# A helical minibinder against Gferi_26900

The starting design is a 63-residue minibinder that lays its second and third helices against UPF0342 protein Gferi_26900 from Geosporobacter. Its N-terminus also reaches the helical target, and salt bridges accompany extensive nonpolar packing.

Target: MNIHDYAHQLAKALKNSDEFRQYKRLQAEVQKTPQLKQMIDDFHKRQIELQAAQLSGQTLDQSKTEQIQKLYEVIAKDPMAAEFLHAEIRFSQLIGDVYKIIGEAVDMKDMFS

Starting binder: MLEFLRRFFKSSEDELARSAFELFMEALPEKRAEGDEEGIERVVDYFMPRMFYYAVKAALERQ

A model of the two together, with the target as the first chain:
Amino acid sequence: MNIHDYAHQLAKALKNSDEFRQYKRLQAEVQKTPQLKQMIDDFHKRQIELQAAQLSGQTLDQSKTEQIQKLYEVIAKDPMAAEFLHAEIRFSQLIGDVYKIIGEAVDMKDMFS
Amino acid sequence: MLEFLRRFFKSSEDELARSAFELFMEALPEKRAEGDEEGIERVVDYFMPRMFYYAVKAALERQ
């Protein structure tokens, strides 16, 4: 079996996984509520921006951290939205596991040094 | 590899993916110029799994 065959098998397994299927089901529900989708997108963008600032050597901004936590709490008052966030974490963890396996095998970090 | 990632994410319709890539491209060169090997590792460890996630998700959704 060549590498392309293994790649197709992996793609099929990911597409059929409980993590991806539940994520897609809840994503479709979130998309029916554009305002909620916008809040979730804003929440993720703020998280990425805060982490990028900290990685650049900026001091942890406690006020922004608290704002992100409060935004999460507002989003999570909708039980469907809370389920979506949990499903998103599980799916991203599954993909992260795949990333680690591949990255350790080919030493991807050296490509950026 | 950075040029490949740039071409892939520049055309992405996922705003979060584009924003993450842009922030990565701001942070990584800064740490490389400083010679901060630990900083490079932290930047890569945070951003690369996220960009990989966005790329895989987009690929699976097209099928």

All structures and binding outcomes here come from computation, not experiment. Each trial alters the running best binder, and its substitutions carry forward only if it ranks higher. Target residues are marked as such; all others are the binder's.

## The middle of helices 2 and 3

Trial 1. What follows from isoleucine in place of Phe24, methionine in place of Arg32, glutamine in place of Glu37 and glutamate in place of Tyr46?

Prediction: The design ranks lower. Ile24 loses target Phe112, and Glu46 loses target Gln51 and Leu55. Met32 trades a backbone hydrogen bond for packing against target Phe112. Removing the aromatic rings may explain the drop, though neither change is isolated.

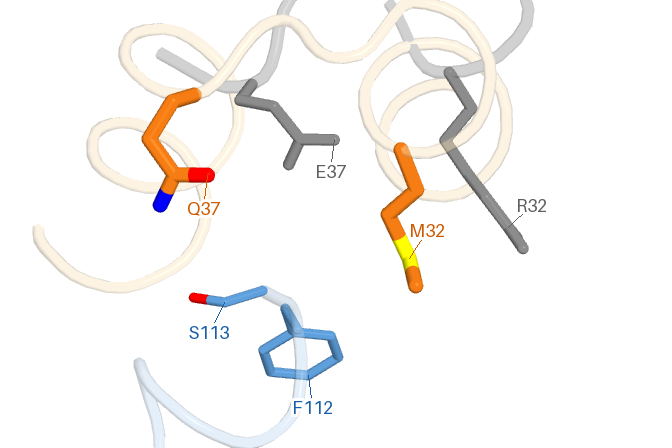
Methionine and glutamine in place of Arg32 and Glu37 near target Phe112 and Ser113, with old side chains gray, new ones orange and target residues blue. Each close-up shows one of several predicted models, with close polar atoms joined by dashes; the description keeps to bonds found in a majority of the models.

Trial 2. What about alanine in place of Ser19, glutamate in place of Lys31, leucine in place of Val44 and tyrosine in place of Phe47?

Prediction: It ranks far worse. Leu44 reaches more of the target, but position 31 loses its hydrogen bond to the backbone of target Leu55, Tyr47 loses target Ala52, and the binder's N-terminal packing disappears.

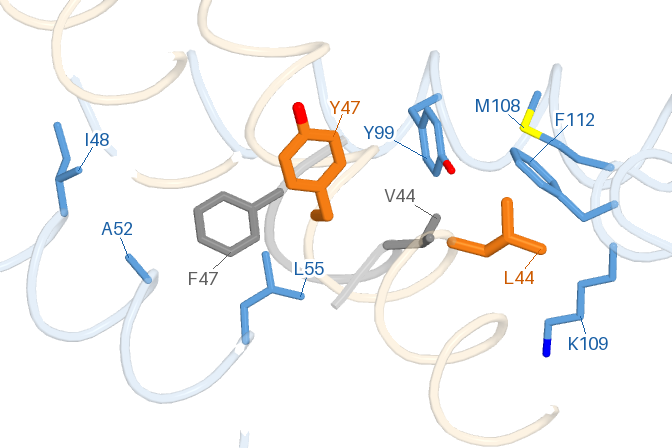
Leucine and tyrosine in place of Val44 and Phe47, with target Ala52, Leu55 and Phe112.

Trial 3. How does isoleucine in place of Tyr54 fare?

Prediction: Predicted binding is reduced. Tyr54 only grazes target Ile48, and isoleucine makes no lasting contact. Leu16 also loses target Lys45, but these small changes hardly explain the result.

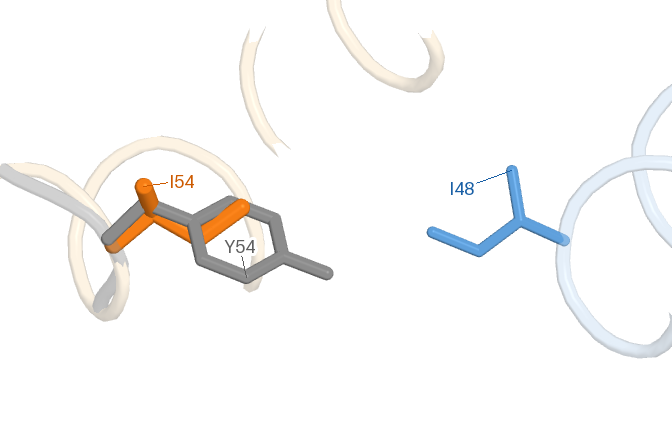
Isoleucine in place of Tyr54, with target Ile48.

Trial 4. What happens with tryptophan in place of Leu2, methionine in place of Leu23, tyrosine in place of Ile40 and glutamine in place of Tyr46?

Prediction: The variant ranks worse. Met23 keeps leucine's partners, and Tyr40 hydrogen-bonds to the backbone of target Lys109. However, Trp2 loses target Phe112 and Gln46 merely brushes target Leu55, losses that may outweigh the gains.

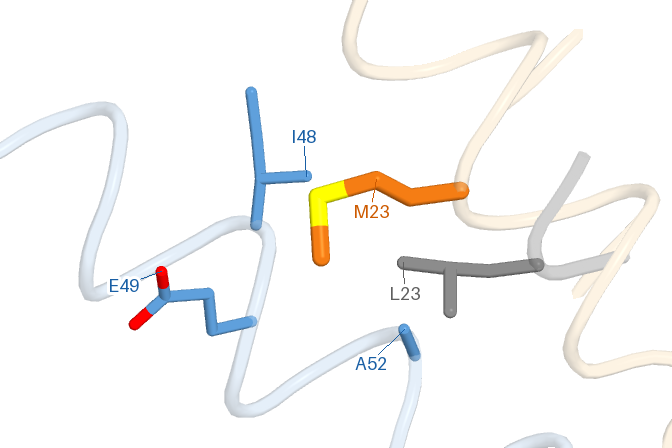
Methionine in place of Leu23, with target Ile48, Glu49 and Ala52.

Trial 5. What does lysine in place of Pro49 do?

Prediction: It is expected to reduce affinity. Both residues touch target Tyr99, but Phe24 and Leu28 now lose target Phe112, and Glu15's salt bridge to target Lys45 breaks. Proline may shape helix 3 in a way that positions distant contacts.

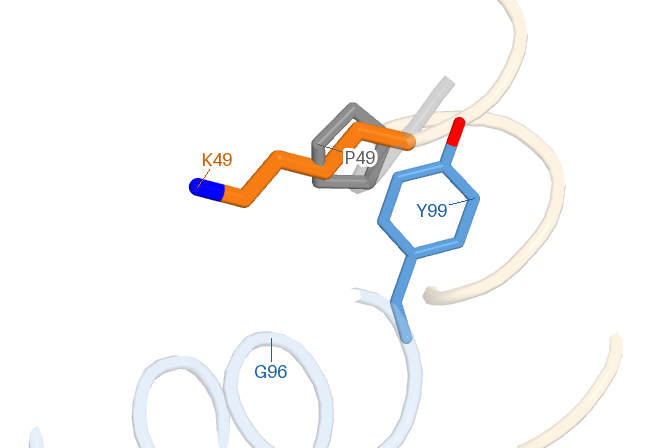
Lysine in place of Pro49, with target Gly96 and Tyr99.

## The binder's C-terminal end

Trial 6. What follows from lysine in place of Glu61 and arginine in place of Gln63?

Prediction: The design ranks far lower, and its placement on the target becomes uncertain. In the running best, Glu61 forms a salt bridge with target Lys24 and Gln63 lies against target Lys15. Positive charges facing these lysines plausibly cause repulsion.

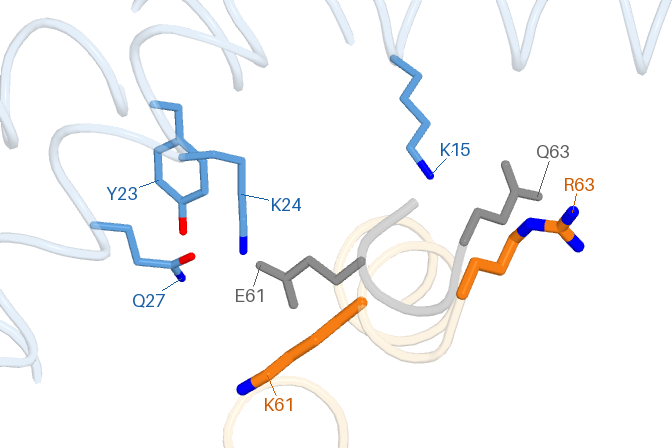
Lysine and arginine in place of Glu61 and Gln63, overlaid on the earlier pose beside target Lys15 and Lys24.

## Around target Leu55 and Tyr99

Trial 7. How does valine in place of Ala27 fare?

Prediction: Predicted binding is improved, and Val27 carries forward. Alanine only skims target Ser56, whereas valine rests against target Ala52, Leu55 and Ser56. Its extra methyl groups appear to fill spare room, outweighing contacts lost elsewhere with target Phe112.

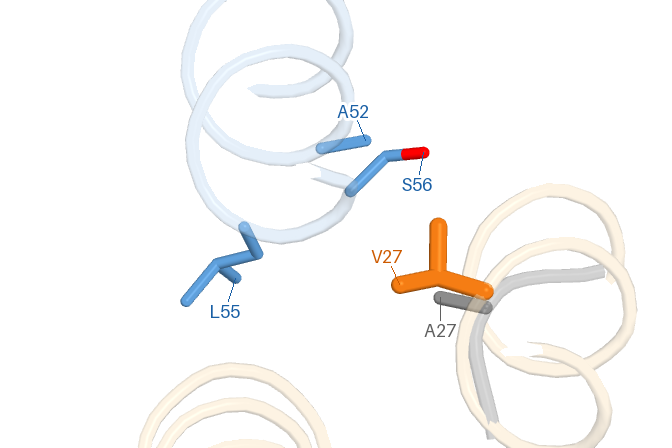
Valine in place of Ala27, with target Ala52, Leu55 and Ser56.

Trial 8. What about tryptophan in place of both Tyr46 and Pro49?

Prediction: The pair ranks lower. Trp46 adds target Ile48, and Trp49 adds target Ile95 and Gly96, yet Val27 loses target Leu55 and Met1 loses its packing. The bulky rings may gain locally while disturbing the wider fit.

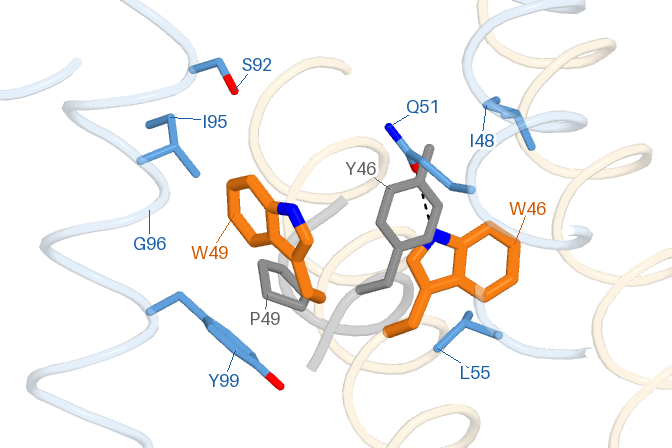
Tryptophan in place of Tyr46 and Pro49, with target Gln51, Leu55 and Tyr99.

Trial 9. What happens with tyrosine in place of Ile40 and phenylalanine in place of Pro49?

Prediction: Predicted binding is greatly reduced. Tyr40 finds no stable partner. Phe49 meets target Gly96 and Tyr99, but Phe47 loses target Ala52 and Leu55, again suggesting that replacing proline alters how the helix sits.

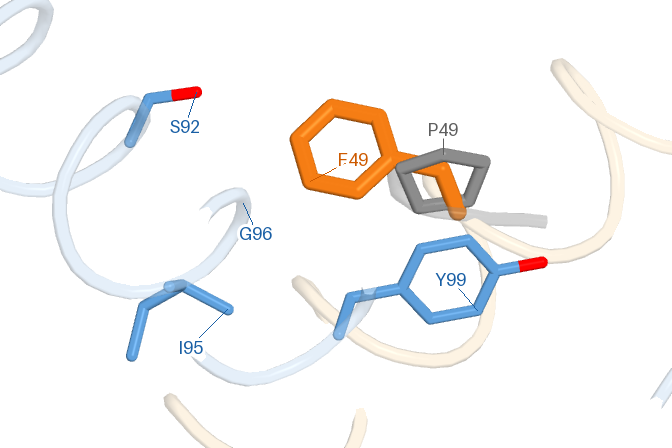
Phenylalanine in place of Pro49, with target Gly96 and Tyr99.

## Helix 2 and the patch around target Phe91

Trial 10. What follows from serine in place of Glu15 and phenylalanine in place of Ser19?

Prediction: The design ranks higher, and both substitutions are kept. Position 15 gives up its salt bridge to target Lys45, but Phe19 lies against target Lys45 and Glu49, where serine hardly reached. Their side-chain carbons probably offer the ring a nonpolar surface.

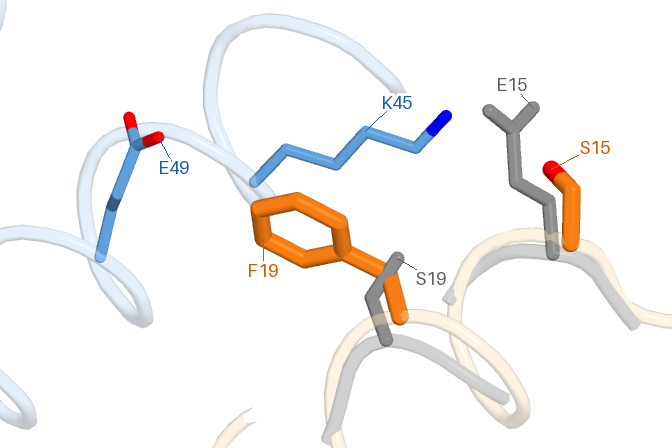
Serine and phenylalanine in place of Glu15 and Ser19, with target Lys45 and Glu49.

Trial 11. What about valine in place of Leu16, glutamine in place of Leu23, and phenylalanine in place of both Leu28 and Tyr53?

Prediction: This set is expected to enhance affinity and becomes the running best. Val16 exchanges target Ile48 for target Asp41, while the other substituted positions keep their partners. Ser15 gains a hydrogen bond to target Lys45, and Phe19 reaches target Ile48. No single substitution can take the credit.

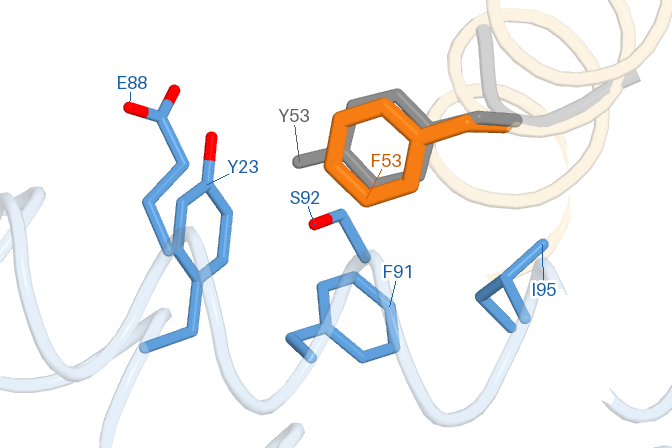
Phenylalanine in place of Tyr53, with target Phe91, Ser92 and Ile95.

Trial 12. What happens with arginine in place of Phe19, leucine in place of Val44, asparagine in place of Phe53 and isoleucine in place of Lys57?

Prediction: The variant ranks far worse. Arg19 loses target Ile48 and Glu49, Asn53 loses target Phe91 and Ser92, and Ile57 cannot keep lysine's hydrogen bond to target Tyr23. Leu44 still touches target Phe112. Lost aromatic packing probably contributes.

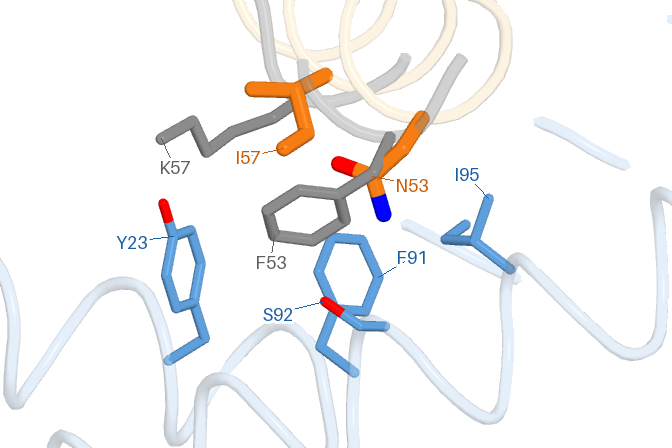
Asparagine and isoleucine in place of Phe53 and Lys57, with target Tyr23, Phe91 and Ile95.

Trial 13. What does tryptophan in place of Phe28 do?

Prediction: Predicted binding is essentially unchanged, so Phe28 stays. Either ring meets target Phe112, and the larger finds no further partner.

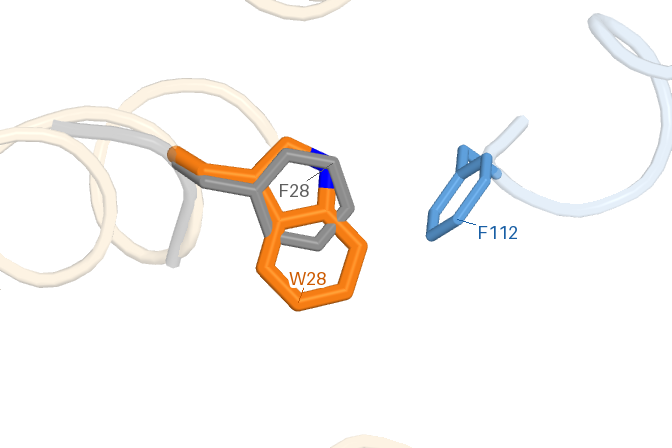
Tryptophan in place of Phe28, with target Phe112.

Trial 14. How does leucine in place of Phe19 fare?

Prediction: It ranks about level, and Phe19 remains. Leucine loses target Ile48 but keeps target Lys45 and Glu49, suggesting that nonpolar bulk suffices without a ring.

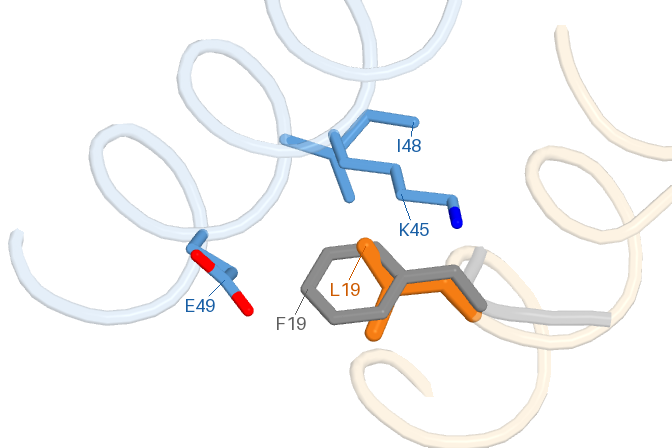
Leucine in place of Phe19, with target Lys45, Ile48 and Glu49.

Trial 15. What about threonine in place of Val43 and tyrosine in place of Phe53?

Prediction: The ranking is about the same, and neither is kept. Position 43 still grazes target Leu55, and either ring at 53 covers target Phe91, Ser92 and Ile95. The added hydroxyls seem to matter little.

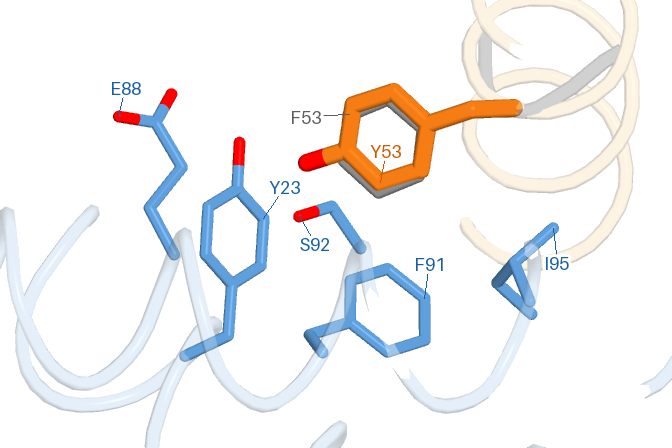
Tyrosine in place of Phe53, with target Phe91, Ser92 and Ile95.

## Around target Asp41 and Val98

Trial 16. What follows from tyrosine in place of Val16 and aspartate in place of Glu61?

Prediction: Predicted binding is sharply reduced. Tyr16 adds a hydrogen bond to target Asp41, but Ser15 loses its own to target Lys45. Asp61 keeps the salt bridge to target Lys24 without glutamate's packing. Either the added bulk or the shortened reach could be responsible.

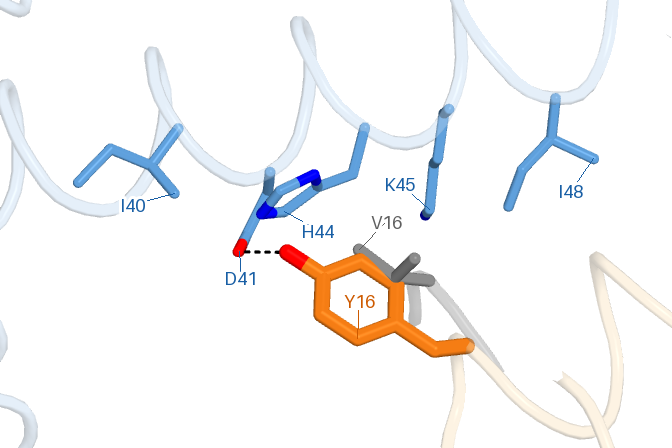
Tyrosine in place of Val16, with target Asp41, His44 and Lys45.

Trial 17. What happens with phenylalanine in place of Ile40 and tyrosine in place of Phe52?

Prediction: The design ranks lower. Phe40 engages target Phe112 more fully, and Tyr52 retains target Ile95, Val98 and Tyr99, while Phe47 loses target Ile48. A hydroxyl in this nonpolar patch may be costly, but the contacts leave the cause open.

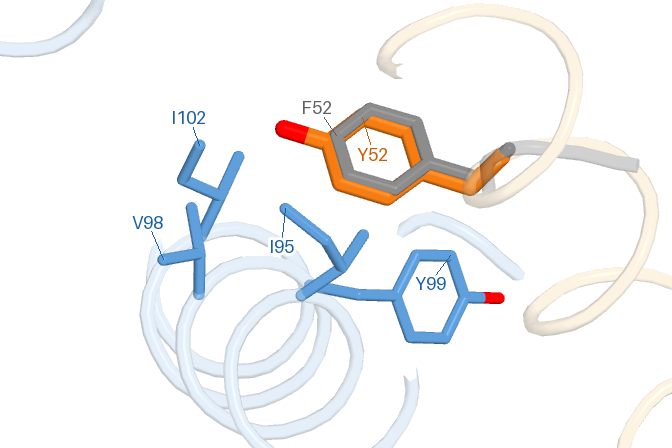
Tyrosine in place of Phe52, with target Ile95, Val98 and Tyr99.

## The whole interface

The best design combines trials 7, 10 and 11 and ranks far above the start.

Final binder: MLEFLRRFFKSSEDSVARFAFEQFMEVFPEKRAEGDEEGIERVVDYFMPRMFFYAVKAALERQ

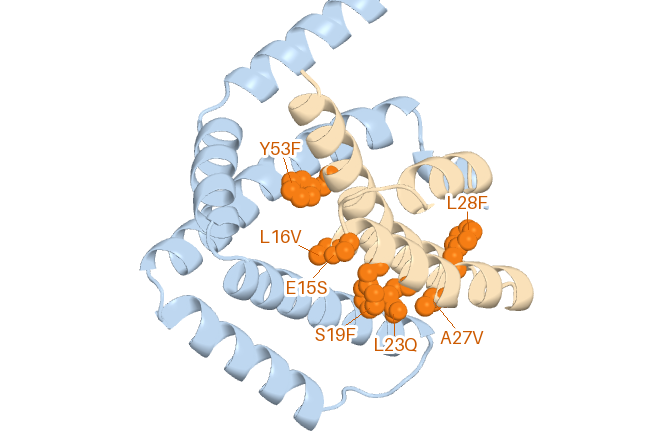
The final complex, with the target pale blue, the binder pale orange and side chains differing from the start as orange spheres.

On helix 2, the predictions favor valine at 27 against target Ala52, Leu55 and Ser56, phenylalanine or leucine at 19 along target Lys45 and Glu49, and an aromatic ring at 28 on target Phe112. Ser15, Val16 and Gln23 are supported only in combination.

On helix 3, favored designs keep Tyr46 and Phe47 on target Leu55, Phe52 on target Ile95 and Tyr99, and phenylalanine or tyrosine at 53 on target Phe91. Glu41 and Asp45 pair with target Lys109, Lys57 with target Tyr23, and Glu61 with target Lys24.

The predictions disfavor replacing Pro49 or putting isoleucine at 54. Combined substitutions also argue against positive charges at 61 and 63, exchanging interface rings for nonaromatic polar side chains, and adding bulk that gains local contacts at the expense of the overall fit.